# Mutating an antibody Fv against Fulvivirga acyl carrier protein

Target, an acyl carrier protein from Fulvivirga: MANNVDKDKIQNFIINELSALLKIDSDKIDPSIEFLNLGIDSLTGLNLMTKLENLLKMELDPIMFWNYPTIEKLSEHLSTKTSAL

Starting Fv, with heavy (HC) and light (LC) chains each numbered sequentially: VH: EVQLQESGPSLVKPSQTLSLTCSVTGDSVESDGWSWIRKFPGNKLEYMGYIVPSGSTFYHPSLKSRISITRDTSKNQYYLQLNSVTTEDTATYYCASISGYVWGAGTTVTVSS VL: DIVLTQSPATLSVTPGDSVSLSCRASQSISRVLHWYQQKSHESPRLLIKYASTLLSGIPSRFSGSGSGTDFTLSINSVETEDFGMYFCQQLFQPPFTFGGGTKLEIK

The predicted pose of the binder on its target:
Amino acid sequence: MANNVDKDKIQNFIINELSALLKIDSDKIDPSIEFLNLGIDSLTGLNLMTKLENLLKMELDPIMFWNYPTIEKLSEHLSTKTSAL
Amino acid sequence: EVQLQESGPSLVKPSQTLSLTCSVTGDSVESDGWSWIRKFPGNKLEYMGYIVPSGSTFYHPSLKSRISITRDTSKNQYYLQLNSVTTEDTATYYCASISGYVWGAGTTVTVSS
Amino acid sequence: DIVLTQSPATLSVTPGDSVSLSCRASQSISRVLHWYQQKSHESPRLLIKYASTLLSGIPSRFSGSGSGTDFTLSINSVETEDFGMYFCQQLFQPPFTFGGGTKLEIK
């Protein structure tokens, strides 16, 4: 399989962070549902992007939260950025 | 370099539908989020809505019943439709990236009988 | 909708003066605020992103500060090409609203 290994790591990281922030079981977080429909507000989105910057060791534009507004879409996009270096 | 260019009618009659096209060059219309913004006489800017890479849209609540933003990846364009226009929809319409880094030149639309 | 209030509405200055333009948000928007310049017959040009980050190619006499609800765009030693409209925009939550603008004009 190609260079999608980091997608699963990124997706699991986001799920774990949201599970802690929302205080709900990670099994109940659907990665296909938009962040706003999960009850994730703009401040939480900014905090998540900062944590992703630390995980990935790269600068990320917070606008990605709106451009890729689900865990699945954001994880997929970020995995392509790490593969390109 | 990414460039955006609006096109469409400069005059639309009340009750008709305003249809505008934004042509995107230098990037794929699917690779970024794109917005429509308008500037009224008197220099007031209104954020109308956007379309993101997945195809999902957001519309300003005041326009939600009348607005549609779509795209055509084969033409590398995205579109604004605004139904049931009145003279209050007279404005300069801009396409822009959501980030605000890139704007089109704008197109002035007058709604008049 | 998050309301952005810009003041003053008009600022009349002589080239060489230093000025500050205000943008105040109706609720905290963290630092997620952009500043634009728009000259006559042109589209808006992004000057400052995320309150304080100057875009490439923008003169260093422009700077931004603030967080929460109060934001300032500063121009140190205004030049003749700086006259025009200035808008703030919040990108904290949609709709990504704009302020009413400040017109910077020659005295």

Every structure and binding effect described here was computed, not measured.

## Round 1

HC D32->S and G33->Q in CDR-H1 were combined with HC V52->M in CDR-H2. All three old residues met target N67: D32 through a hydrogen bond, V52 through packing and G33 only faintly.

The variant ranked far worse than the starting design and could not be placed reliably on the target. A shorter side chain at HC 32 and larger ones at HC 33 and 52 may have spoiled the fit around N67.

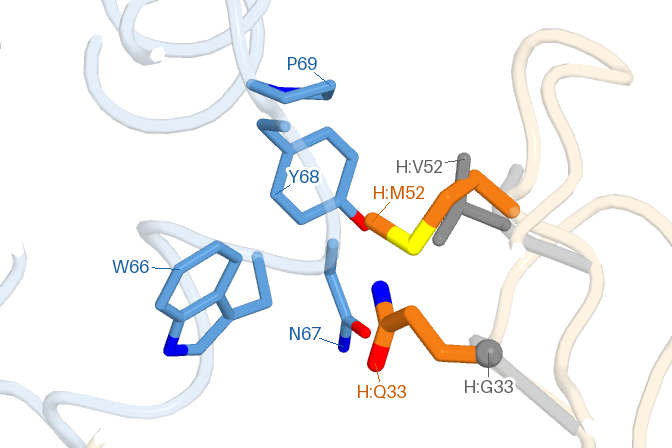
HC V52->M and G33->Q near target W66, N67 and Y68, overlaid on the earlier pose, with old side chains gray, new ones orange and target residues blue. Here and below, any dashes link polar atoms that lie close in one sampled model; the text counts only contacts that most of the models share.

## Round 2

HC G33->E was paired with LC F92->Y in CDR-L3. The glycine grazed target N67, while F92 lay against target S42, L43 and L46 and hydrogen-bonded to S42 through its backbone.

This pair scored far below the starting design, with no dependable pose. Either a charged side chain in glycine's place or a hydroxyl beside the leucines could have been responsible.

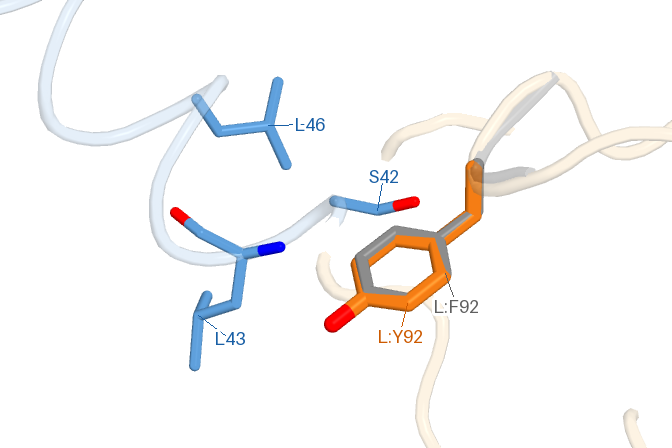
LC F92->Y beside target S42, L43 and L46, overlaid on the earlier pose.

## Round 3

LC S30->V changed a CDR-L1 serine that only brushed target L46.

The variant was predicted to bind better and became the running best. Valine rested against L46, probably because its branched hydrocarbon covered this helical leucine better than a small polar side chain could.

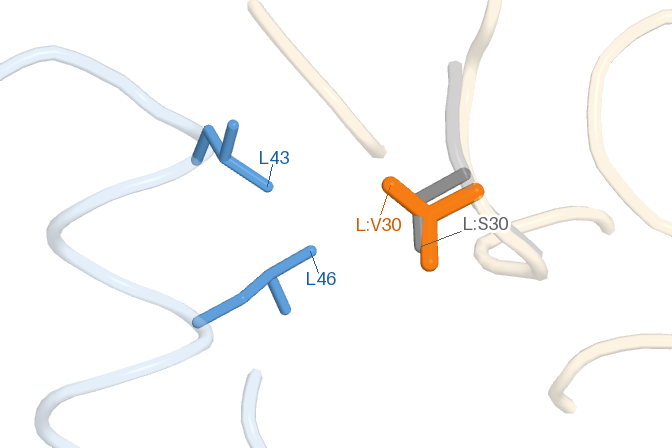
LC S30->V with target L43 and L46.

## Round 4

LC Y50->K replaced a CDR-L2 tyrosine that hydrogen-bonded to target D61 and lay against both D61 and P62.

It ranked far worse than the running best. Lysine kept contact with P62 but left D61, forming a salt bridge with target E59 instead. The new charge pair apparently could not replace a ring that offered both a flat surface and a well-placed hydroxyl.

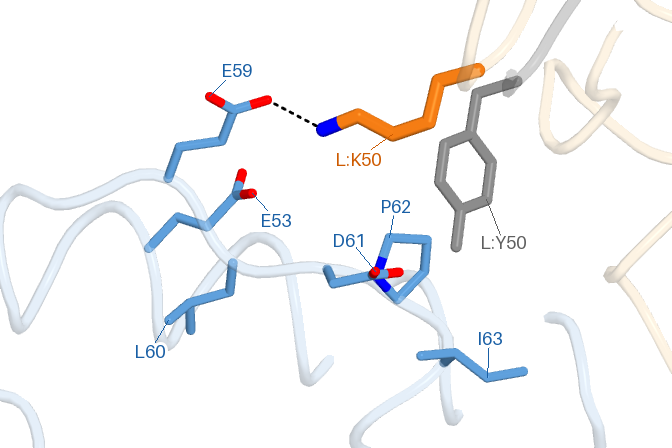
LC Y50->K with target E59, D61, P62 and their neighbors.

## Round 5

This round combined HC G33->Y, HC Y50->S and LC V32->H. HC G33 and Y50 had marginal contact with target N67 and W66, respectively, and LC V32 sat against target L46.

The combination scored far below the running best, and its placement was uncertain. Crowding at HC 33, a cavity at HC 50 and a polar ring beside L46 were all plausible causes.

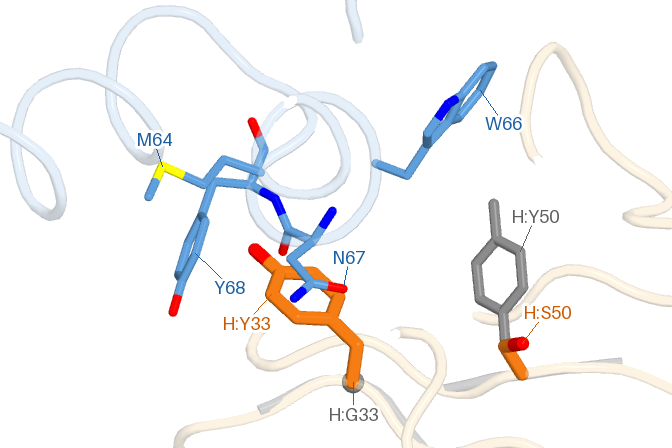
HC G33->Y and Y50->S near target W66, N67 and Y68, overlaid on the earlier pose.

## Round 6

LC Y50->G came with LC F96->L in CDR-L3. The tyrosine had engaged target D61 and P62, and the phenylalanine had leaned on target W66.

The variant was predicted to bind far worse than the running best and had no trustworthy pose. Removing both aromatic rings probably took away too much contact surface, though their shares could not be separated.

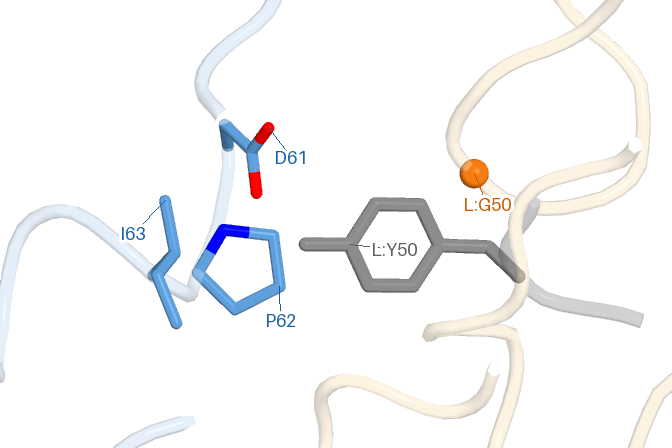
LC Y50->G with target D61, P62 and I63.

## Round 7

HC G33->P, S56->N and Y101->W altered one position in each HC CDR. The old residues only skimmed the target, at N67, E34 and D61, respectively.

The result ranked far worse than the running best, without a reliable pose. Such light contacts explained little. However, every substitution for HC G33 had appeared in a much poorer variant, hinting that the site needed glycine's small size or backbone freedom, although it was never mutated alone.

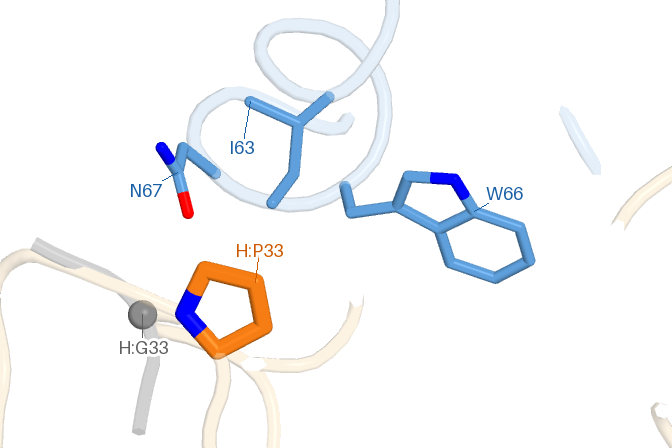
HC G33->P with target I63, W66 and N67.

## Round 8

LC R31->Y in CDR-L1 was paired with LC Q93->E in CDR-L3. The arginine had no consistent target contact, and the glutamine grazed target S42 and W66.

The pair scored above the running best and was carried forward. LC Y31 settled against target L46, while LC F92 lost its contact with that leucine, and LC E93 hydrogen-bonded to target S42. An aromatic ring suits a leucine and a carboxylate readily accepts a bond from serine, so either mutation or both may have helped.

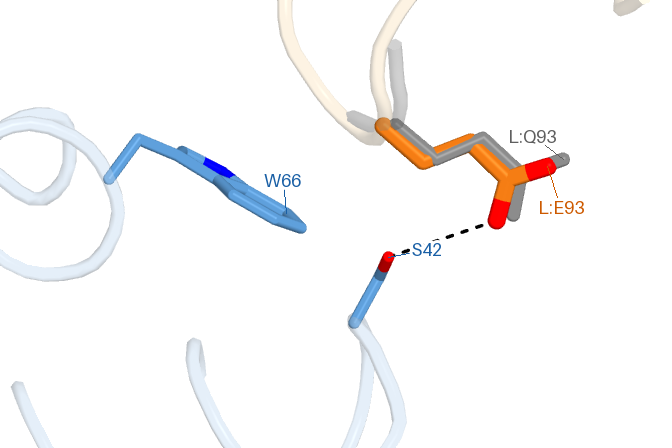
LC Q93->E with target S42 and W66.

## Round 9

LC Y31->F removed only the hydroxyl from the ring that rested on target L46.

The variant ranked far worse than the running best. Phenylalanine made just glancing contact with target L46 and P62. LC F92 returned to L46, but LC L91 and F96 lost their packing against target I63, and LC E93 lost its hydrogen bond to target S42. The hydroxyl may have helped position the ring and the surrounding loops, though no target hydrogen bond from it explained the effect.

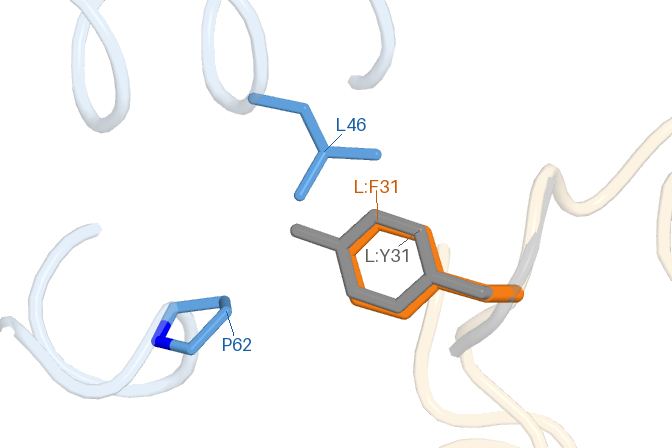
LC Y31->F with target L46 and P62.

## Round 10

HC V52->T, HC S99->N and LC L55->M were made together. V52 lay against target N67, whereas S99 in CDR-H3 and L55 in CDR-L2 had no persistent target contact.

This variant was predicted to bind better and took over as the running best. HC T52 stayed against N67, HC N99 brushed target D61 and I63, and LC M55 still made no steady contact. Elsewhere, the HC G33 backbone gained a hydrogen bond to N67 and HC S54 met target K73. LC F92 regained target L46 but lost its backbone bond to target S42.

Threonine keeps valine's compact shape while adding polarity, which may suit an asparagine neighbor, but no mutation could be credited individually.

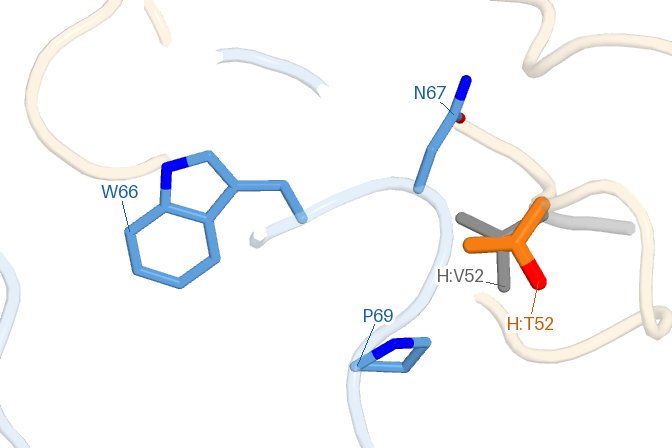
HC V52->T with target W66, N67 and P69.

## Round 11

HC Y50->Q and LC Y50->P replaced a tyrosine in each chain. The HC ring grazed target W66, while the LC ring covered target D61 and P62 and hydrogen-bonded to D61.

The pair ranked worse than the running best. Neither new residue held a steady target contact, and HC D32 and G33 lost their hydrogen bonds to target N67. LC F92 gained a backbone bond to W66 and LC E93 packed against target S42, but these apparently did not offset the losses around D61 and N67.

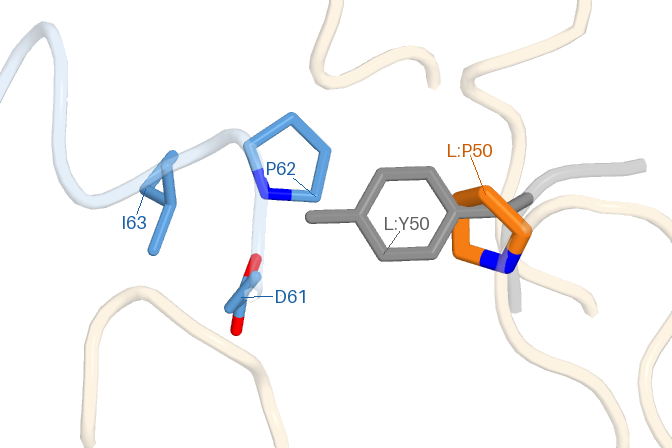
LC Y50->P with target D61, P62 and I63.

## Round 12

HC S56->V was combined with LC Y50->W and F96->H. The serine lay at the fringe of target E34 and K73, the tyrosine engaged target D61 and P62, and the phenylalanine contacted target I63 and W66.

The variant scored far below the running best, with no convincing placement. Tryptophan is bulkier than tyrosine and lacks its hydroxyl, and histidine is more polar than phenylalanine. Simply keeping rings at these sites may not have been enough, though the HC mutation could also have contributed.

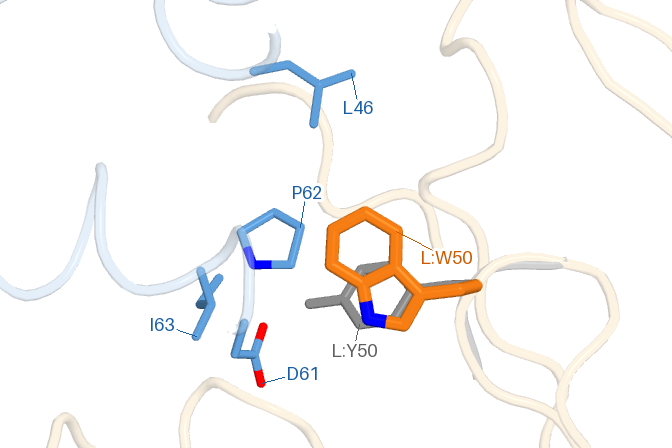
LC Y50->W near target L46, D61, P62 and I63, overlaid on the earlier pose.

## Round 13

LC Y31->G and F96->Y changed the ring against target L46 and the ring against target I63 and W66.

Binding was predicted to be far worse than for the running best, and the pose was unresolved. Glycine gave up the tyrosine that had mattered in round 9, which alone might explain the result. A hydroxyl at LC 96 may also have fitted poorly among nonpolar neighbors.

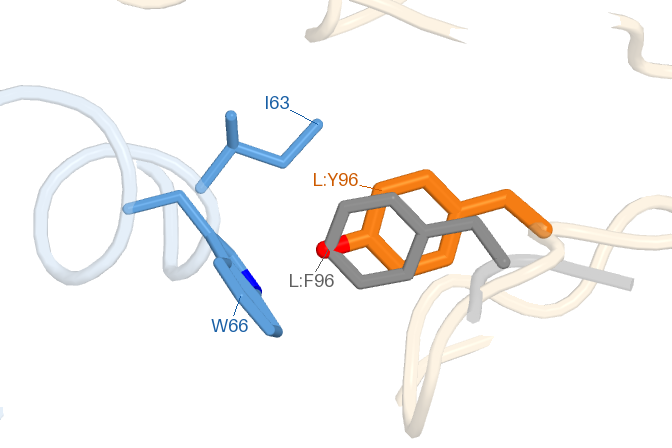
LC F96->Y with target I63 and W66.

## Round 14

LC P94->T replaced a CDR-L3 proline that sat against target W66.

This single mutation ranked far worse than the running best. Threonine made no lasting target contact, LC E93 lost W66, LC F92 lost target L46, and the HC G33 backbone bond to target N67 disappeared. Proline probably both supplied a surface for the tryptophan and held the loop in shape.

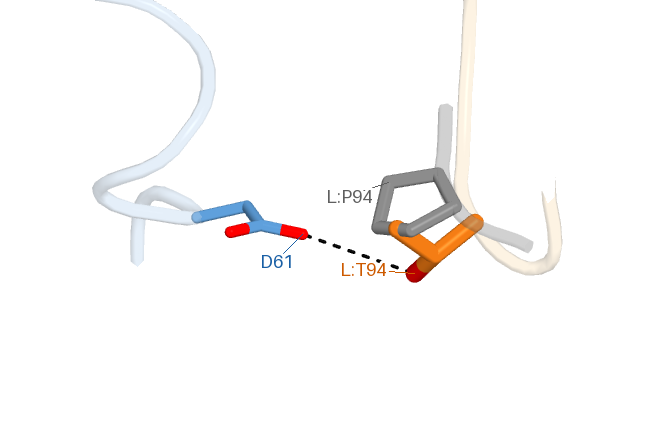
LC P94->T with target D61, the old binder overlaid on the new pose.

## Round 15

HC I98->Q in CDR-H3 was paired with LC F92->E. The isoleucine lay against target I63 and N67, and the phenylalanine against target S42, L43 and L46.

The pair scored far below the running best. HC Q98 kept I63 and hydrogen-bonded to N67, while LC E92 hydrogen-bonded to S42 but left the leucines. HC D32 and G33 lost their bonds to N67, and HC S54 lost target K73. The new polar contacts seemed a poor exchange for nonpolar packing and the existing bonds.

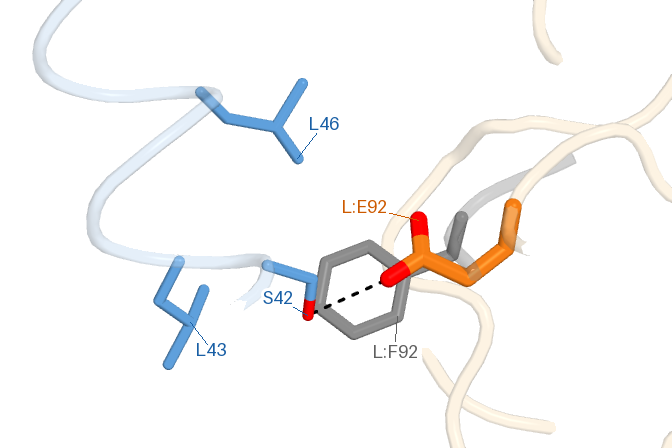
LC F92->E with target S42, L43 and L46.

## The final design

The best design overall came from round 10. It carried HC V52->T and S99->N with LC S30->V, R31->Y, L55->M and Q93->E. It ranked far better than the start, and its interface was predicted with confidence.

Final sequence: VH: EVQLQESGPSLVKPSQTLSLTCSVTGDSVESDGWSWIRKFPGNKLEYMGYITPSGSTFYHPSLKSRISITRDTSKNQYYLQLNSVTTEDTATYYCASINGYVWGAGTTVTVSS VL: DIVLTQSPATLSVTPGDSVSLSCRASQSIVYVLHWYQQKSHESPRLLIKYASTLMSGIPSRFSGSGSGTDFTLSINSVETEDFGMYFCQQLFEPPFTFGGGTKLEIK

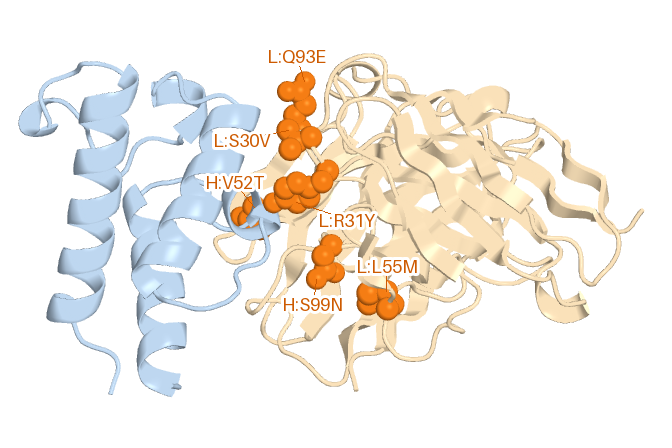
The final complex, with the target pale blue, the binder pale orange and side chains that differ from the start as orange spheres.

## What the predictions favor for this target

The predictions favored nonpolar cover for the target's helical leucines: LC V30, Y31 and V32 on L46, and LC F92 across S42, L43 and L46. Single mutations supported valine over serine at LC 30 and tyrosine over phenylalanine at LC 31. Target I63 and W66 were likewise met by nonpolar side chains, HC I98 and LC L91, P94 and F96, with the proline supported by its own test.

Polar contacts appeared to need precise placement. The favored arrangement had tyrosine at LC 50 for target D61 and P62, and an acceptor such as LC E93 for target S42. Target N67 was hydrogen-bonded by HC D32 and the G33 backbone, with compact HC T52 and P53 alongside.

The predictions argued against replacing LC Y31, Y50 or P94, and against trading ring contacts for a new salt bridge or hydrogen bond. Mutating HC G33, LC F92 or LC F96 also looked unfavorable, though that evidence came only from combined mutations.